The target was a TlpA family protein disulfide reductase from Ignavibacteria.

Target sequence: MKMSPIYILFINLTFNLCIYAQSDEPFIEGEKLEFEISDLYGNTVTSTDSIFNSKVIYITLWGTWCPPCISEIPTLINIHNKYLNDGLVIAAIAFETDVKAELRHEWLLKFIEEQKINYLVLDGGTPKNFEKVFPSIKNVEGLPVEILISRSGKVKVIRNSYGYSEVWAGRLEQEIKTLLKAKWIQ

Starting minibinder sequence: MLVEEFKKLPDSEKLFFMAKAYKEDPELAKRYRKFQAENPLGFDAEEYVEAILAFFLDYMKEKKAKQ

Here is the predicted structure of the unmutated complex.
Amino acid sequence: MKMSPIYILFINLTFNLCIYAQSDEPFIEGEKLEFEISDLYGNTVTSTDSIFNSKVIYITLWGTWCPPCISEIPTLINIHNKYLNDGLVIAAIAFETDVKAELRHEWLLKFIEEQKINYLVLDGGTPKNFEKVFPSIKNVEGLPVEILISRSGKVKVIRNSYGYSEVWAGRLEQEIKTLLKAKWIQ
Amino acid sequence: MLVEEFKKLPDSEKLFFMAKAYKEDPELAKRYRKFQAENPLGFDAEEYVEAILAFFLDYMKEKKAKQ
Repeated sequence: MKMSPIYILFINLTFNLCIYAQSDEPFIEGEKLEFEISDLYGNTVTSTDSIFNSKVIYITLWGTWCPPCISEIPTLINIHNKYLNDGLVIAAIAFETDVKAELRHEWLLKFIEEQKINYLVLDGGTPKNFEKVFPSIKNVEGLPVEILISRSGKVKVIRNSYGYSEVWAGRLEQEIKTLLKAKWIQ
Repeated sequence: MLVEEFKKLPDSEKLFFMAKAYKEDPELAKRYRKFQAENPLGFDAEEYVEAILAFFLDYMKEKKAKQ
């Protein structure tokens, strides 16, 4: 029987093939999330780059084809502006459908300018590339997916965000504030 | 935008139009959230993008038919 490792751990406790629709299940807390992803200018950005050193990192997995992802953008811009100098990095990893990176980058740069996005945007490749980039993320119901990482590089949250709501925005800001205030032992 | 004009757009422009429509049309946003809950994203997102485009096309046809 072929089953993913996360589903073997989780699904053997369930009797329902619709487990994806019921899953709000977690990430593996405390695990480091490693990534190596292109920016929109042909450079490689890795999770170990100095821009992430001792930062609280908010990652959103999104795409311009994802209407609820778009609805979150004003809140993310506001949070970025508010907490950038406190050690927050927002990294939006886009999954666009064009197989040619140059076309994805051209489109994303146009979209960024139009939406006035001022946080980091990276190219995750096509949506099919998702599993290659984030092999430890399972049970997603679609995009957007949010990932919150502590200053020590440990994953604290992986979940679907489902687009803008006051509840989502308030919870997210509080979680970020809490992580920003956490003591960092060098 | 007319249905036939939408169908002729390159895929990237179709997706951009949908994102704008989601922001500007509360009824579309409500129905999309229901659609998304009933059609969770798999690892083959090309199939999912095709489903999103079909959903949106059906919405446009339904909206036109009510006019």

All structures and binding effects here were predicted from computer models of the interface, and none was measured.

## Step 1: Position 48

Tyrosine 48, in the binder's fourth helix, was mutated to isoleucine. The starting design had no reliable placement on the target, so the tyrosine had no assignable contacts. With this mutation, predicted binding improved, and the variant became the running best.

Ile48 rested against the target's Trp65 and Pro127. A compact, branched hydrocarbon probably fitted these nonpolar rings better than the longer, hydroxyl-tipped tyrosine.

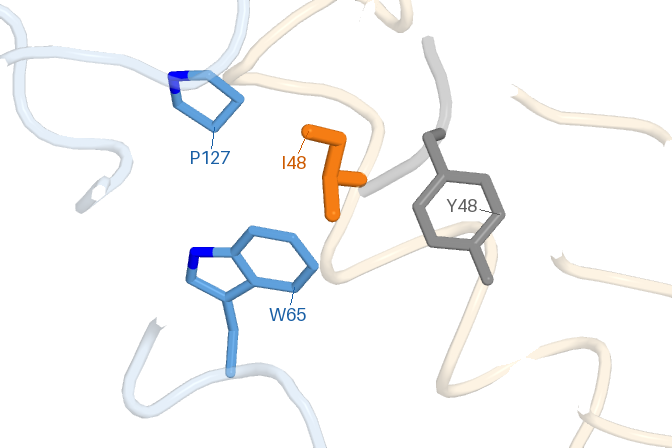
Tyrosine 48 to isoleucine beside target Trp65 and Pro127, with the old side chain gray, the new one orange and target residues blue. Here and below, any dashes link polar atoms that lie close in one sampled model; some don't hold up in repeat predictions, and the text doesn't count them.

## Step 2: Position 36

Glutamine 36, in the third helix, was changed to tyrosine. The glutamine had hydrogen-bonded to the target backbone at Glu141 and Leu143 and lain against Gly142. Carrying this mutation, the binder was about level with the running best in predicted binding, and glutamine stayed.

Tyr36 kept the bond to Leu143 and touched Trp65, Gly142 and Leu143. Elsewhere, binder Tyr22 gained contact with target Tyr162 and Gly163, while binder Tyr32 lost Pro67. These gains and losses may have canceled out.

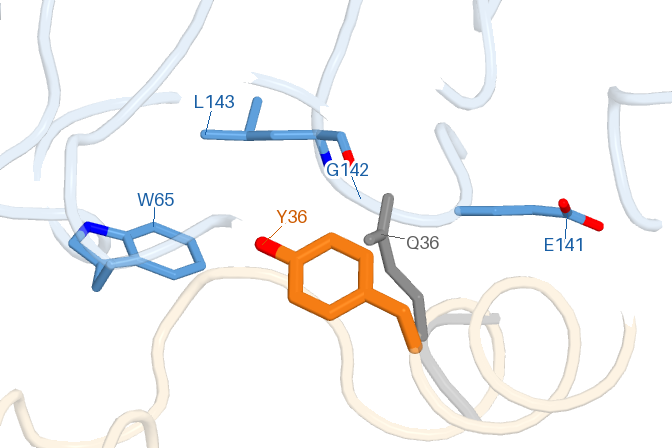
Glutamine 36 to tyrosine near target Trp65, Glu141, Gly142 and Leu143, with the old binder superposed on the new pose.

## Step 3: Position 32

Tyrosine 32, whose ring lay against the target's Pro67 and Pro68 from the third helix, was replaced with glutamate. The mutation was evaluated for its effect on binding, and the prediction was strongly unfavorable. It was dropped.

The variant could not be placed on the target with confidence. Aromatic rings pair well with prolines, whereas a carboxylate there would probably give up water without gaining a polar partner.

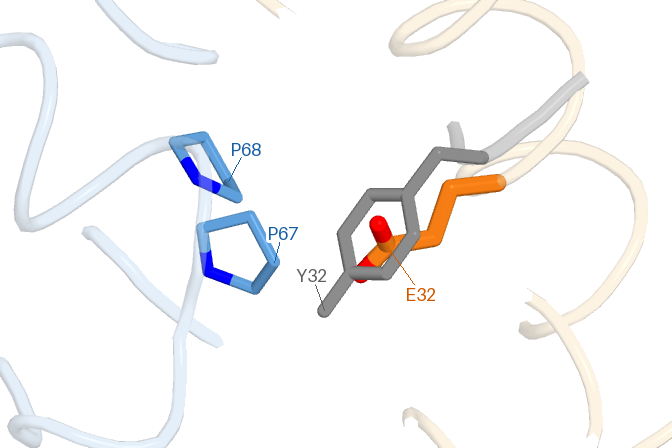
Tyrosine 32 to glutamate near target Pro67 and Pro68, with the variant overlaid on the earlier design's pose.

## Step 4: Position 19

Alanine 19, in the second helix, was mutated to phenylalanine. Its methyl group had touched the target's Ile70. Following the mutation, the complex was predicted to be far less stable, and alanine was retained.

No dependable binding arrangement emerged. The alanine apparently sat so close to the target helix that a phenyl ring had no room, even though its nonpolar chemistry matched isoleucine.

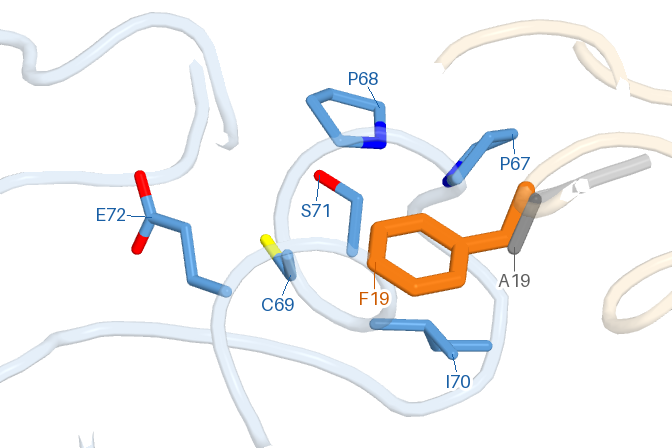
Phenylalanine in place of alanine 19, overlaid on the earlier design's pose beside target Pro67, Ile70, Ser71 and their neighbors.

## Step 5: Position 49

Valine 49, in the fourth helix, had only grazed the target's Trp65 and Thr97, and was changed to glycine. Predicted binding was essentially unaffected, so the running best stood.

Gly49 made no persistent contact, although binder Leu15 picked up target Trp107 and binder Phe43 formed a backbone-to-backbone hydrogen bond with Lys128. Either the valine had contributed little or these gains offset its removal.

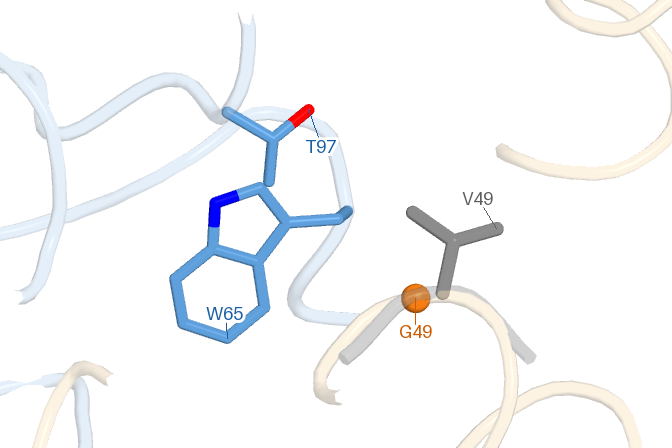
Valine 49 to glycine, shown with target Trp65 and Thr97.

## Step 6: Position 19

Alanine 19, the second-helix residue touching the target's Ile70, was next mutated to lysine. Carrying lysine, the binder was predicted to be severely impaired relative to the running best, and the mutation was discarded.

The model gave no trustworthy placement. Lysine is flexible, but it is long and charged. Taken with the phenylalanine result, this suggested a site with little space for large side chains of either kind.

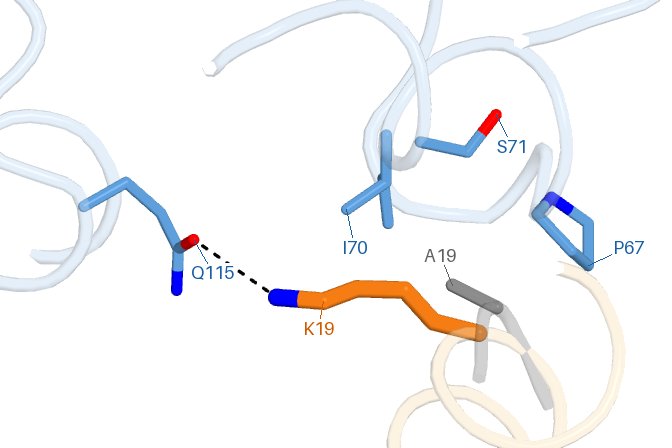
Alanine 19 to lysine, shown with target Pro67, Ile70, Ser71 and Gln115.

## Step 7: Position 41

Leucine 41, in the loop between the third and fourth helices, was mutated to phenylalanine. The leucine had leaned on the target's Gly142 and Leu143. When the mutation was evaluated for binding, the computed call was favorable, and it joined Ile48 in the running best.

Phe41 held those contacts and also reached the target's Phe130. The broad, flat ring probably covered this nonpolar patch more fully, helped by glycine's lack of a side chain.

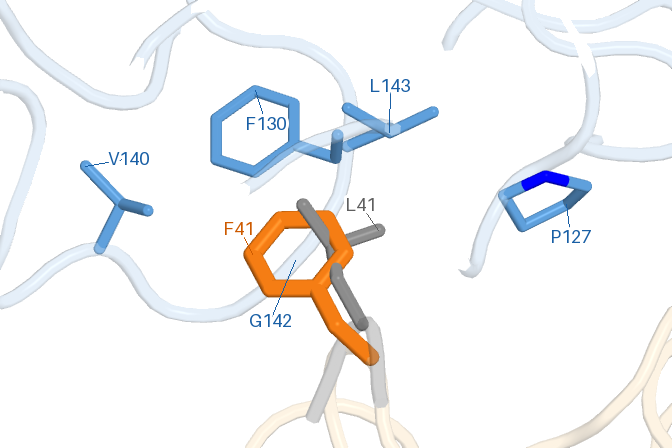
Leucine 41 to phenylalanine among target Pro127, Phe130, Val140, Gly142 and Leu143.

## Step 8: Position 32

Tyrosine 32, still set against the target's Pro67 and Pro68, was changed to phenylalanine, removing only its hydroxyl. Following this mutation, the modelled complex was less stable, and tyrosine was kept.

Phe32 touched the same prolines, but binder Gln36 lost its hydrogen bond to the Glu141 backbone. The hydroxyl had no identified bond to the target, so it may have helped indirectly by positioning nearby residues. The milder penalty than with glutamate suggested that the ring did much of the work.

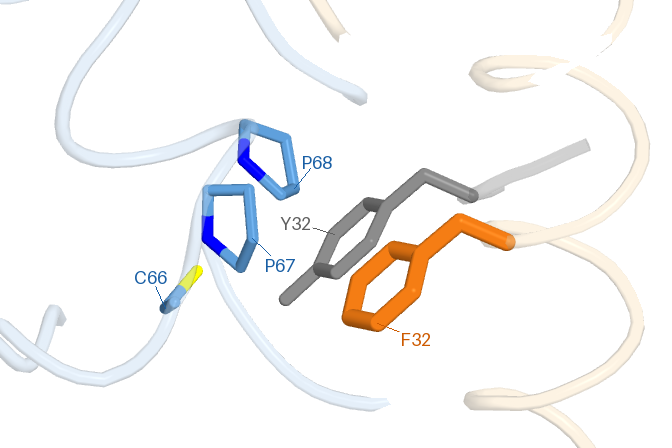
Tyrosine 32 to phenylalanine beside target Cys66, Pro67 and Pro68.

## Step 9: Position 41

Phenylalanine 41, the loop residue covering the target's Phe130, Gly142 and Leu143, was mutated to glutamate. Predicted binding suffered heavily, and the running best was unchanged.

The binder no longer adopted a convincing position on the target. The mutation probably imposed a double cost, removing the ring and pushing a negative charge against an oily surface.

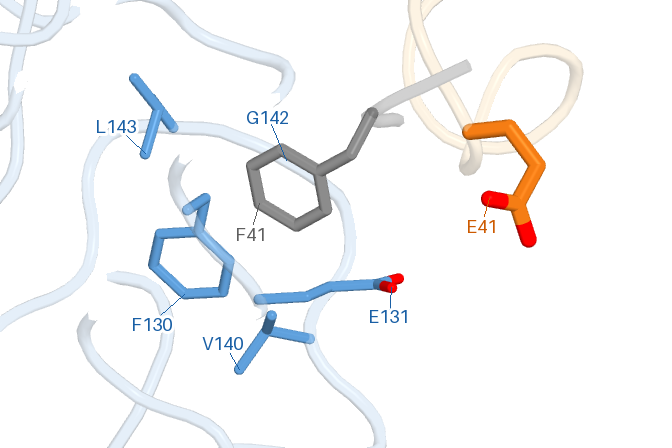
Phenylalanine 41 to glutamate near target Phe130, Glu131, Val140, Gly142 and Leu143, with the variant superposed on the earlier design's pose.

## Step 10: Position 19

Alanine 19, which in the current running best touched the target's Pro67 as well as Ile70, was changed to serine. Carrying serine, the binder was about unchanged in expected binding, and alanine remained.

Ser19 preserved the contacts with Pro67 and Ile70. Since a small polar residue was tolerated where phenylalanine and lysine were not, size appeared to be the main constraint.

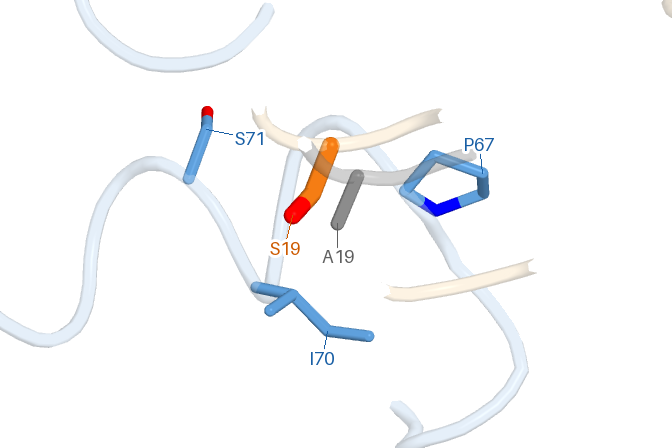
Alanine 19 to serine next to target Pro67, Ile70 and Ser71.

## Step 11: Position 52

Isoleucine 52, nestled against the target's Trp65 and Pro67 from the fourth helix, was mutated to glycine. On evaluation, the predicted effect on binding was strongly unfavorable, and the mutation was not carried forward.

The placement of the binder became uncertain. Glycine probably left a gap over these nonpolar residues and may also have loosened the helix. Its harmlessness at position 49, in the same helix, pointed to the lost contacts as the larger cause.

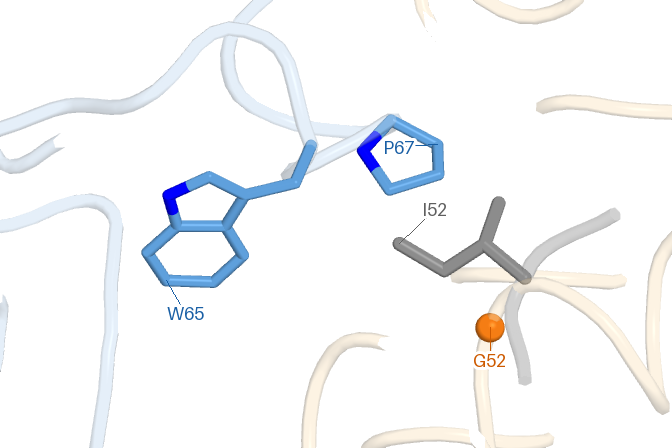
Isoleucine 52 to glycine, shown with target Trp65 and Pro67.

## Step 12: Position 41

Phenylalanine 41, in contact with the target's Phe130, Gly142 and Leu143, was replaced with tyrosine. Following the mutation, the complex was predicted to be about equally stable, and phenylalanine stayed.

Tyr41 retained only the Gly142 contact, so the contacts did not readily explain the even result. An aromatic ring over Gly142 may have mattered more than reaching Phe130, which would also account for the advantage of phenylalanine over leucine.

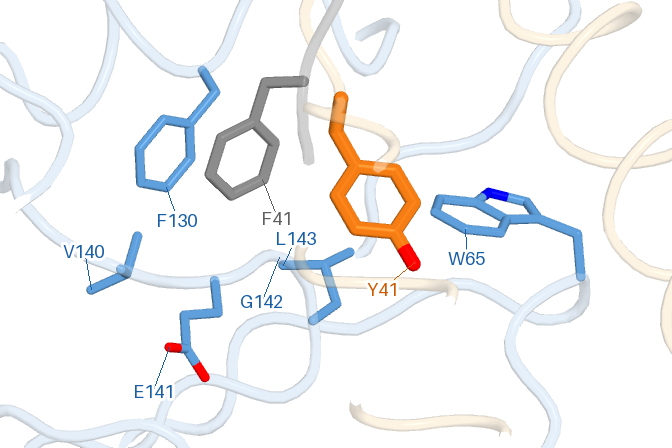
Phenylalanine 41 to tyrosine with target Trp65, Phe130 and the stretch from Val140 to Leu143.

## Step 13: Position 22

Tyrosine 22, in the second helix, was mutated to methionine. The tyrosine had touched the target's Pro68 and hydrogen-bonded to the backbone of Tyr162. Predicted binding improved greatly, and the new running best carried Met22, Phe41 and Ile48.

Met22 kept the Pro68 contact and gave up the hydrogen bond. Binder Arg33 now formed a salt bridge with target Glu141 and a hydrogen bond to Tyr162, while binder Leu15 gained contact with Pro67. The slimmer, more flexible methionine probably let the binder settle so that these other residues could engage.

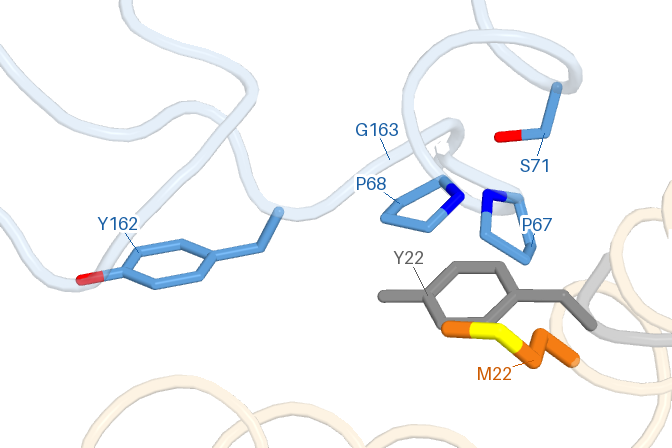
Tyrosine 22 to methionine near target Pro67, Pro68, Ser71, Tyr162 and Gly163.

## Step 14: Position 45

Alanine 45, which met the target's Thr97 near the start of the fourth helix, was changed to proline. Carrying proline, the binder was predicted to bind about as well as the running best, which kept its alanine.

Pro45 made the same contact with Thr97. Proline is often tolerated in the first turn of a helix, where the backbone nitrogen need not donate a helical hydrogen bond, and that probably applied here.

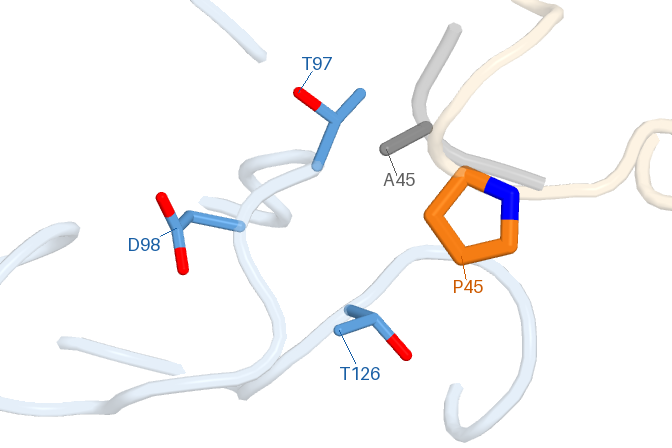
Alanine 45 to proline beside target Thr97, Asp98 and Thr126.

## Step 15: Position 23

Lysine 23, lying along the target's Tyr164 from the second helix, was mutated to arginine. The mutation was evaluated for binding, and the computed call was strongly unfavorable. Lysine was retained.

Arg23 touched Ser71, Pro74 and Tyr164 and hydrogen-bonded to the Ser71 backbone, and binder Val49 gained contact with Trp65. However, binder Arg33 lost its salt bridge with Glu141 and its bond to Tyr162, and Ile48 lost Pro127. Despite the conserved charge, the bulkier group seemed to win local contacts at the expense of more valuable ones elsewhere.

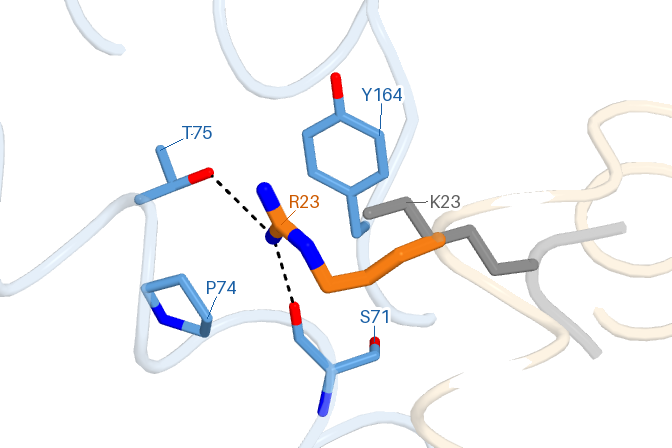
Lysine 23 to arginine with target Ser71, Pro74, Thr75 and Tyr164.

## Step 16: Position 17

Phenylalanine 17, a second-helix residue with no lasting target contact, was changed to tyrosine. Following this mutation, the modelled complex was about as stable as before, and the running best stood.

Tyr17 likewise stayed clear of the target, so the added hydroxyl presumably had nothing to offer or disturb at the interface.

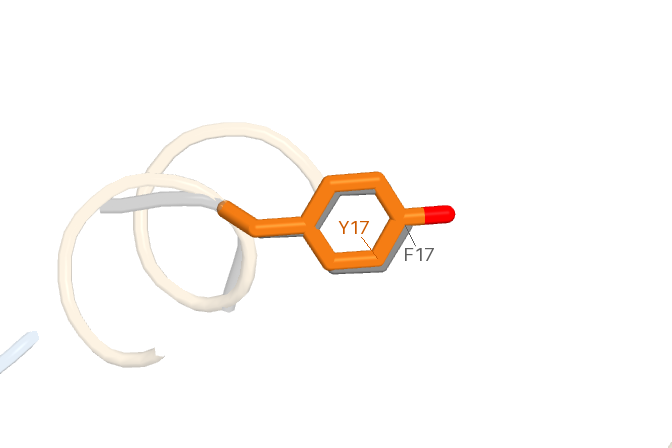
Phenylalanine 17 to tyrosine, with no target residue near enough to be drawn.

## Step 17: Position 29

Alanine 29, in the third helix and without a consistent target contact, was mutated to valine. Expected binding was largely unaffected, and the mutation was not adopted.

Val29 only brushed the target's Tyr162. There appeared to be room for the added methyl groups, but they probably buried too little surface to matter.

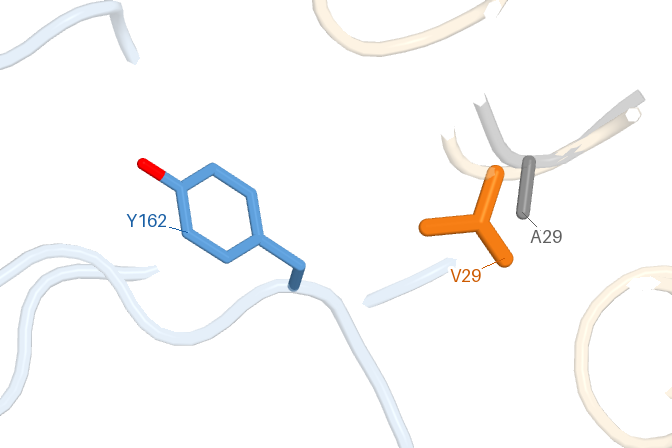
Alanine 29 to valine near target Tyr162.

## Step 18: Position 36

Glutamine 36, which lay against the target's Gly142 and hydrogen-bonded to the backbone of Glu141 and Leu143, was changed to leucine. Carrying leucine, the binder was greatly impaired in predicted binding relative to the running best, and glutamine was kept.

Leu36 made no sustained target contact, and the binder shifted. Its Arg33 lost the links to Glu141 and Tyr162, and its Ile48 parted from Pro127. Leucine cannot hydrogen-bond through its side chain, whereas the tolerated tyrosine had still bonded to Leu143. A polar link to this loop therefore seemed to hold the binder in register.

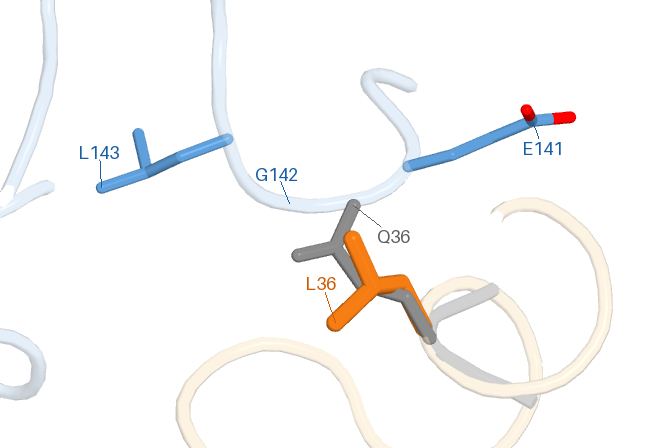
Glutamine 36 to leucine beside target Glu141, Gly142 and Leu143.

## The final design

The best design overall came from step 13 and combined tyrosine 48 to isoleucine, leucine 41 to phenylalanine and tyrosine 22 to methionine. It was predicted to bind far better than the start, with a confidently modelled interface.

Final sequence: MLVEEFKKLPDSEKLFFMAKAMKEDPELAKRYRKFQAENPFGFDAEEIVEAILAFFLDYMKEKKAKQ

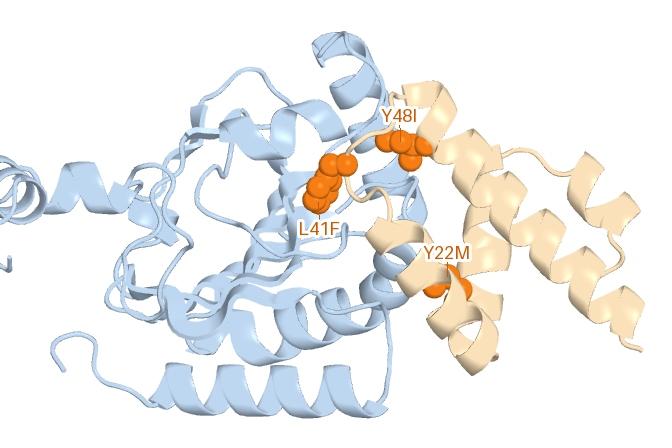
The whole final complex, with the target pale blue, the binder pale orange and the side chains that differ from the start as orange spheres.

## What the target wanted

The predictions favored nonpolar cover for the target's Trp65, Pro67, Pro68 and Ile70. On the binder, this meant isoleucines at 48 and 52, flexible methionine at 22, tyrosine at 32 and a residue as small as alanine or serine at 19. Binder Leu15 and Met18 added to this cover, and Phe16 spanned target Ile70, Phe111 and Gln115, though these positions were never varied.

Around the target loop from Val140 to Leu143, the predictions favored an aromatic ring at binder position 41 and a side chain able to hydrogen-bond to the backbone at 36. Binder Arg33, never mutated itself, linked to target Glu141 and Tyr162; those links appeared with the largest gain and vanished in subsequent large losses. Lysine was preferred at 23, against target Tyr164, while positions 17, 29, 45 and 49 tolerated the mutations tried.

The predictions argued against bulk at 19, negative charge at 32 or 41, removing the hydroxyl at 32 or the side chain at 52, leucine at 36, and arginine at 23, whose extra local contacts came with losses across the interface.